The target is a diguanylate cyclase from Paraglaciecola agarilytica, possibly a single domain of the enzyme, and the binder is a 66-residue minibinder. All structures and effects on binding described here are computed, not measured.

Target sequence: MIDIDYFKQFNDEYGHLVADDQLKLTASTLKESLHRPTDITARYGGEEFICVLPDTGAEGAKQVAERILRHIRALEIPHKLSPHKYLTVSVGTASIEAKQNYNTDLTALADRNLYKAKNTGRNKAI

Starting binder sequence: RELEVWVDKSLTPAQVEKSVRALTFALRGAFGGDAARERRFYDDAKRKFEEVAADPDAPDTSRIRV

Co-folded model of the target and the binder:
Amino acid sequence: MIDIDYFKQFNDEYGHLVADDQLKLTASTLKESLHRPTDITARYGGEEFICVLPDTGAEGAKQVAERILRHIRALEIPHKLSPHKYLTVSVGTASIEAKQNYNTDLTALADRNLYKAKNTGRNKAI
Amino acid sequence: RELEVWVDKSLTPAQVEKSVRALTFALRGAFGGDAARERRFYDDAKRKFEEVAADPDAPDTSRIRV
């Protein structure tokens, strides 16, 4: 689960048209951060994205999350109202072995970790 | 809820199945344990991914409804 940090404030400062362009740029950057054809990038809400990584464990998911963070930071998109001065994202990761954890709600686990990332300083992955 | 999914148009049938199985599994909390809803989601998503792969002019973006 990926969420754009301080995006409401970005919308208010720069307007909806500029903010929509940054959503498209964020989506393209997420896609470029995924290397396999079977990896999925999706927009889950207004400013939320998901990446689904088949056959990927917790370590692999963390490596991808860190690459996403680096690629978004490298865009250097100005965000005057962010403490970081640039547009950043926060990431929540979750991984399970399908055969052992059939009843696990993977998106709920990732969302919980996203919430932790946002509450512990943003611009990070948990 | 609607997902905006970016699909690689070069996917093989086996790769489409892998991607759609993984997506369906990740979203299974939204199905409330209803196997029929989960199967309909899988079938609809698979059809849409296959349509992208079969269309040489298809955009990278496809829409999947939950």

The site spans the target's strand from I40 to R43, neighboring strand residues such as V52, helix residues such as K31, and loops bearing P37, T38, Y44, P54, D55, I96 and Y102. The binder meets it mainly with its first strand and first helix. Each variant carries mutations in the binder and is compared with the parent sequence, the best design up to that point.

Problem: What follows from mutating D to E at position 8?

Solution: Predicted binding is essentially unchanged, and the parent sequence stays. In the binder's loop, D8 only grazes target P37, while the longer E8 forms a salt bridge with target K31. Binder R1 meanwhile stops resting against target Y44, which may offset any gain.

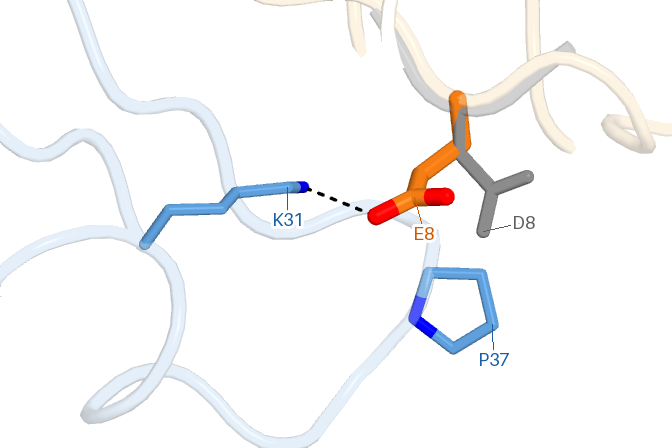
D to E at position 8 with target K31 and P37, showing the old side chain in gray, the new one in orange and target residues in blue. The close-ups each come from a single predicted structure, whose polar contacts are dashed; the text goes by what most predictions agree on, which may be fewer bonds.

Problem: How does a variant fare with W to P at position 6, L to Y at 23 and G to N at 29?

Solution: It comes out far behind in the prediction, with no reliable placement on the target. In the parent sequence, W6 lies against target A27, T41, A42 and R43 and pairs its backbone with T41. Proline lacks both the broad ring and the backbone NH, making it a likely culprit. However, the helix mutations at L23, against target I40, and G29, near target D105, could contribute.

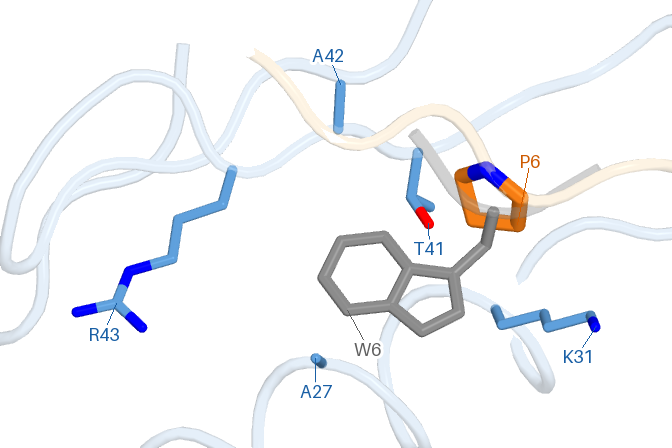
W to P at position 6, with target A27, K31, T41, A42 and R43.

Problem: What is the effect of E to Y at position 2, S to A at 19 and A to R at 22?

Solution: Predicted binding is weaker. In the binder's helix, A19 still touches target I40 but lacks the hydroxyl that bonded to the target's T38 backbone. R22 gains a salt bridge with target D55, yet binder K18 loses contact with target T38 and P54, perhaps through crowding. Position 2 stays peripheral.

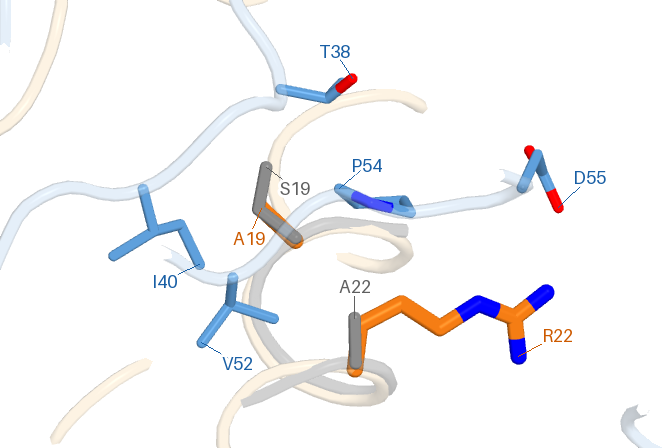
S to A at position 19 and A to R at 22, with target T38, I40, P54 and D55.

Problem: Where does the design stand after R to E at position 1, L to E at 3 and F to L at 25?

Solution: This variant falls behind in the prediction. E1 gives up the arginine's contact and backbone hydrogen bond with target Y44, although E3 still touches Y44 and bonds to the target's G45 backbone. In the helix, L25 keeps target I96 and Y102 but loses A98. No single mutation can be blamed.

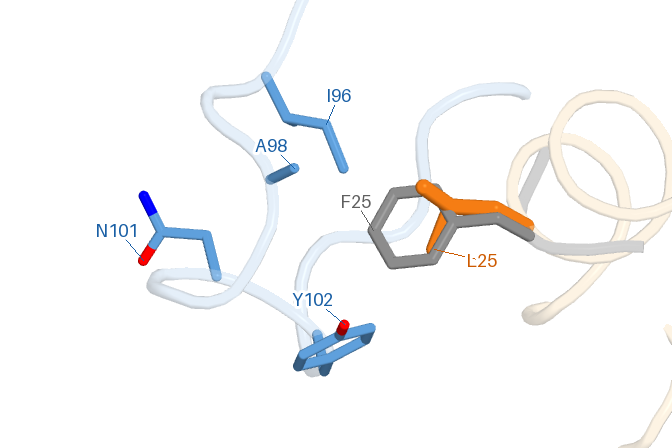
F to L at position 25, with target I96, A98 and Y102.

Problem: What happens with E to K at position 4, L to R at 23 and F to E at 25?

Solution: Predicted binding is greatly reduced, and the model cannot settle on a bound arrangement. L23 and F25 had covered the target's hydrophobic I40 and I96, where charges would probably be costly to bury. Position 4, which paired its backbone with target R43, now also puts a positive charge near that arginine.

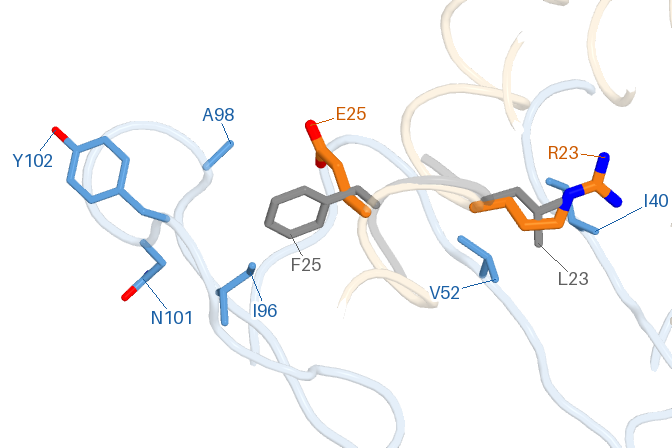
F to E at position 25 and L to R at 23, with target I40, V52, I96 and Y102.

Problem: How do R to L at position 1, K to R at 18 and A to Q at 26 affect the design?

Solution: Together they are predicted to diminish binding. L1 lets go of target Y44. R18 preserves the salt bridge with target D55 but no longer touches T38. Q26 stays against target V52 and adds a backbone hydrogen bond to T107, apparently too little to compensate.

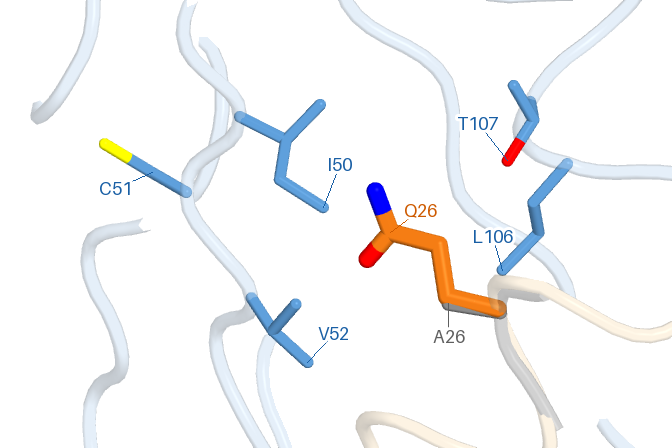
A to Q at position 26, with target I50, V52, L106 and T107.

Problem: What results from R to Y at position 1, E to A at 2 and R to K at 28?

Solution: The variant has weaker predicted binding. Y1 lies against target Y44 without the arginine's hydrogen bond, and A2 remains marginal. In the helix, K28 only brushes target Y102, to which R28 was hydrogen bonded. Either loss might matter.

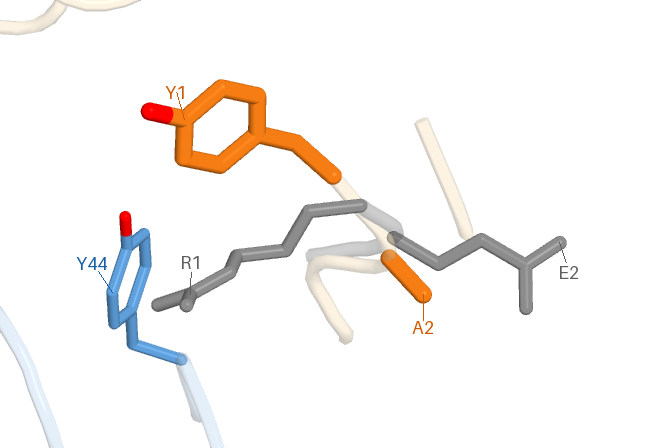
R to Y at position 1 and E to A at 2, with target Y44.

Problem: How does L to Q at position 3 compare with the parent sequence?

Solution: Predicted binding is reduced. Q3 still meets target Y44, and binder L27 joins it, but the neighboring strand residue V5 loses target A42. A polar amide probably suits the aromatic surface less well than leucine does.

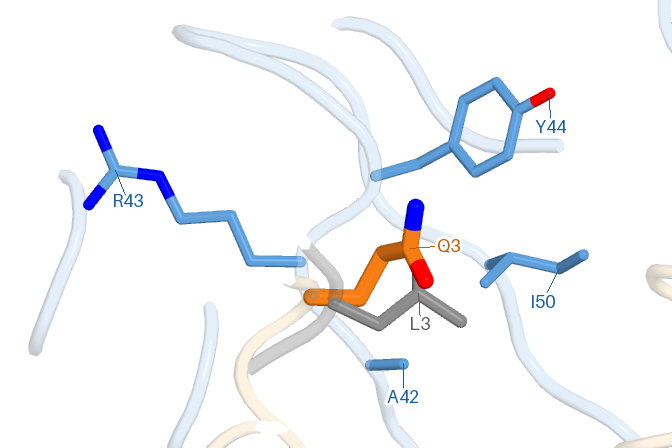
L to Q at position 3, with target A42, R43, Y44 and I50.

Problem: What does R to K at position 28 do alone?

Solution: Predicted binding is about the same, so the parent sequence is retained. K28 rests against target Y102 and N103 without the arginine's hydrogen bonds, which therefore seem dispensable. This points to positions 1 and 2 as the likelier source of the earlier setback involving K28.

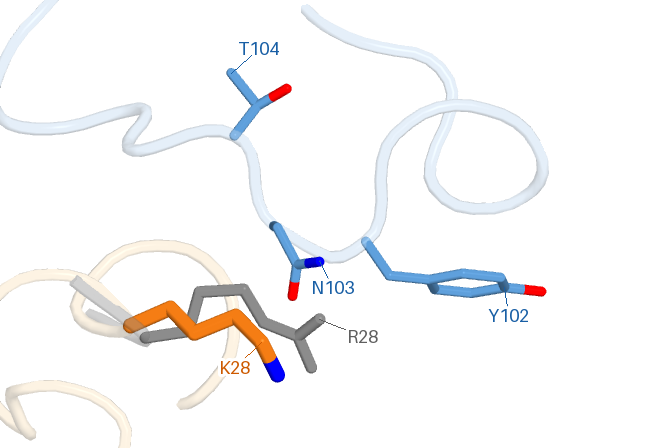
R to K at position 28, with target Y102, N103 and T104.

Problem: What comes of R to I at position 1, G to I at 29 and F to D at 49?

Solution: Predicted binding is much weaker, and no dependable complex emerges. I1 cannot make the arginine's side-chain hydrogen bond, and I29 adds bulk near target D105. D49 replaces a second-helix ring that touched target I40 with a charge, which could also unsettle the binder's fold.

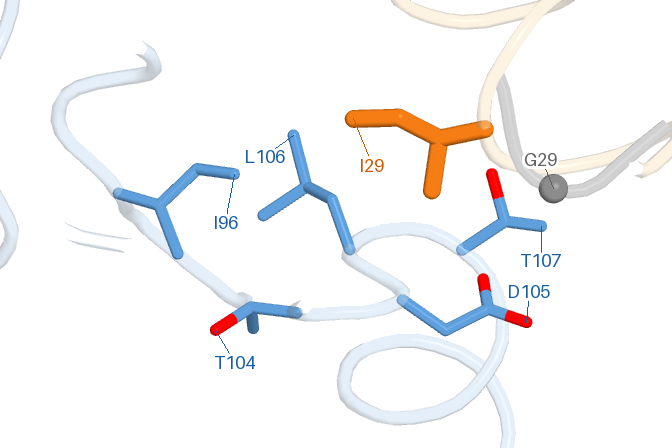
G to I at position 29, with target T104, D105, L106 and T107.

Problem: What is the outcome of R to Q at position 28?

Solution: This mutation is predicted to boost binding, and the variant becomes the parent sequence. Q28 only skims target Y102, losing the arginine's hydrogen bonds, while binder D8 settles against target P37. The contacts do not readily explain the gain. Since lysine made little difference, removing the positive charge may be what helps.

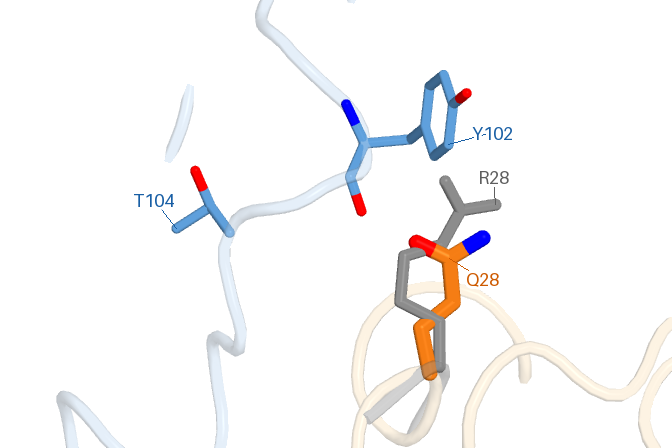
R to Q at position 28, with target Y102 and T104.

Problem: How does the design respond to E to H at position 2?

Solution: It comes out behind in the prediction. Both side chains make only glancing contact with target R43 and Y44. Elsewhere, binder T61 gains target K31, but binder W6, D8 and F25 lose target K31, P37 and Y102, respectively. Glutamate may offer a loose attraction to R43, though the contacts leave the cause unclear.

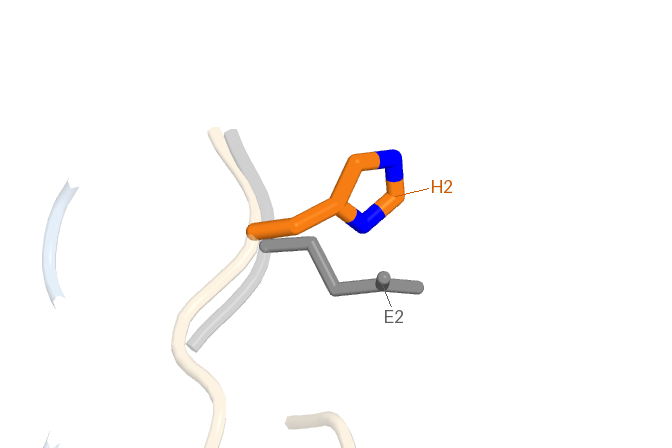
E to H at position 2, with no target residue near enough to be drawn.

Problem: What follows from A to S at position 30, P to E at 59 and S to V at 62?

Solution: Predicted binding is improved, and all three mutations pass into the parent sequence. S30 just reaches target Y44, while positions 59 and 62 make no lasting target contact. Binder L11 gains target T38, but F25 loses target Y102 and A26 loses a backbone hydrogen bond to target T107. The benefit may be indirect, since valine generally favors a strand like the one holding position 62, but no mutation is isolated.

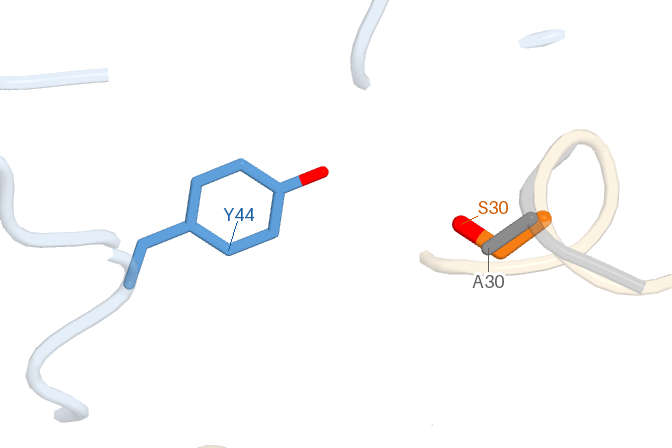
A to S at position 30, with target Y44.

Problem: How does a variant with R to E at position 1, A to W at 26 and L to M at 27 perform?

Solution: Its predicted binding is weaker, and the parent sequence stands. W26 spreads over target I50, V52, L106 and A110, M27 meets target Y44, and binder E4 gains a salt bridge with target R43. E1, however, again loses hold of Y44. That loss, or strain from the bulky tryptophan, may outweigh the added contacts.

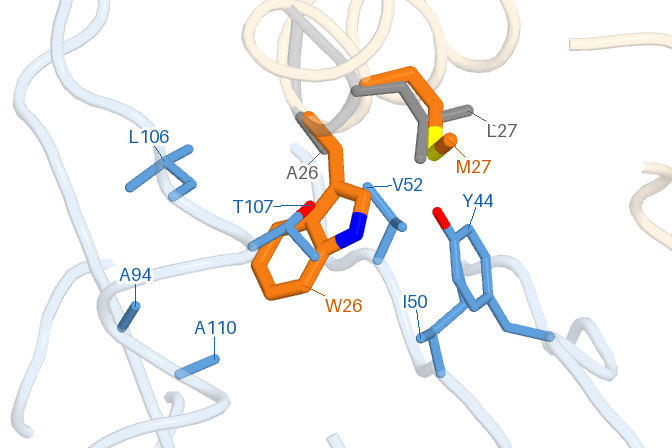
A to W at position 26 and L to M at 27, with target Y44, I50, V52, L106 and A110.

Problem: What do S to F at position 19, F to H at 25 and A to I at 26 do?

Solution: They are predicted to diminish binding sharply. F19 touches target T38 and I40 but forfeits the serine's hydrogen bond. H25 meets target Y102 in place of the hydrophobic I96, A98 and L106, although I26 picks up L106. Binder K18 and F49 lose target P54 and I40, and the salt bridge from binder D60 to target K31 disappears, suggesting that added bulk displaces the helix.

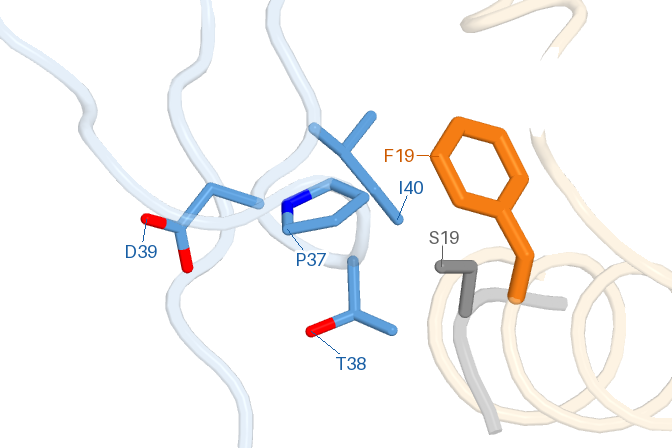
S to F at position 19, with target P37, T38, D39 and I40.

Problem: What is the result of L to Q at position 11, F to L at 25 and A to V at 53?

Solution: The variant comes out ahead in the prediction and becomes the parent sequence. In the loop, Q11 gives up target T38 but stays against P37 and hydrogen bonds to its backbone, which leucine's side chain cannot do. L25 keeps only target I96, V53 makes no steady target contact, and binder F49 leaves target I40. The new hydrogen bond is a plausible contributor, but the credit cannot be divided.

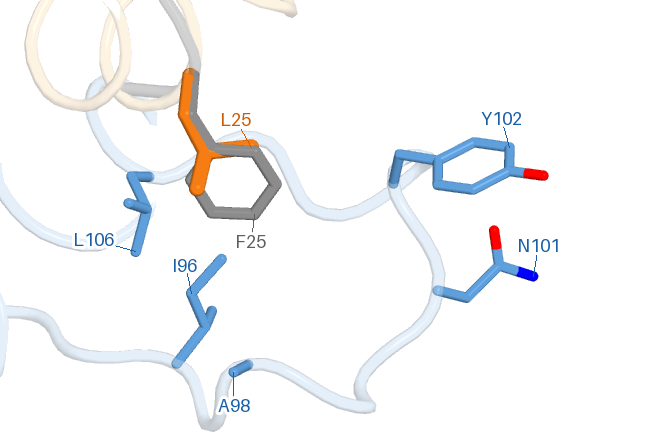
F to L at position 25, with target I96, A98, Y102 and L106.

This variant is the best overall, with a confidently modelled interface and much stronger predicted binding than the starting design. It carries Q11, L25, Q28, S30, V53, E59 and V62.

Final binder sequence: RELEVWVDKSQTPAQVEKSVRALTLALQGSFGGDAARERRFYDDAKRKFEEVVADPDAEDTVRIRV

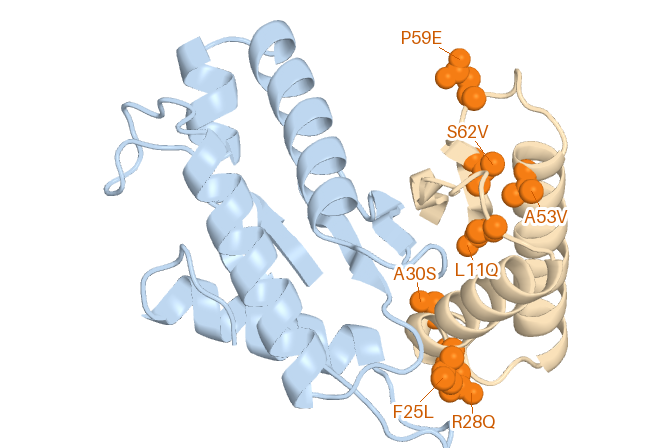
The final complex, with the target in pale blue, the binder in pale orange and side chains that differ from the start as orange spheres.

The predictions favor a binder whose first strand pairs with target R43 and T41 through positions 4 and 6, with the broad ring of W6 covering that strand and nonpolar L3 and V5 against target Y44 and A42. They also favor keeping E2 and R1, which bonds to the target's Y44 backbone. Every variant lacking R1 falls behind, though always alongside other mutations.

Along the binder's loop and helix, the favored pattern is hydrogen bonding from Q11 and the small S19 to the target's P37 and T38 backbone, small A22 and A26 against target P54 and V52, and hydrophobic residues at 23 and 25 over target I40 and I96. Neutral Q28 suits the spot beside target Y102, where the final model shows it bonding to the backbone. Binder K18 and D60 supply salt bridges to target D55 and K31.

The predictions disfavor a polar residue at position 3 and, on the evidence of combined mutations only, proline at 6, charges at 23, 25 or 49, and extra bulk at 19, 22, 26 or 29. An added contact alone is no guarantee of stronger predicted binding.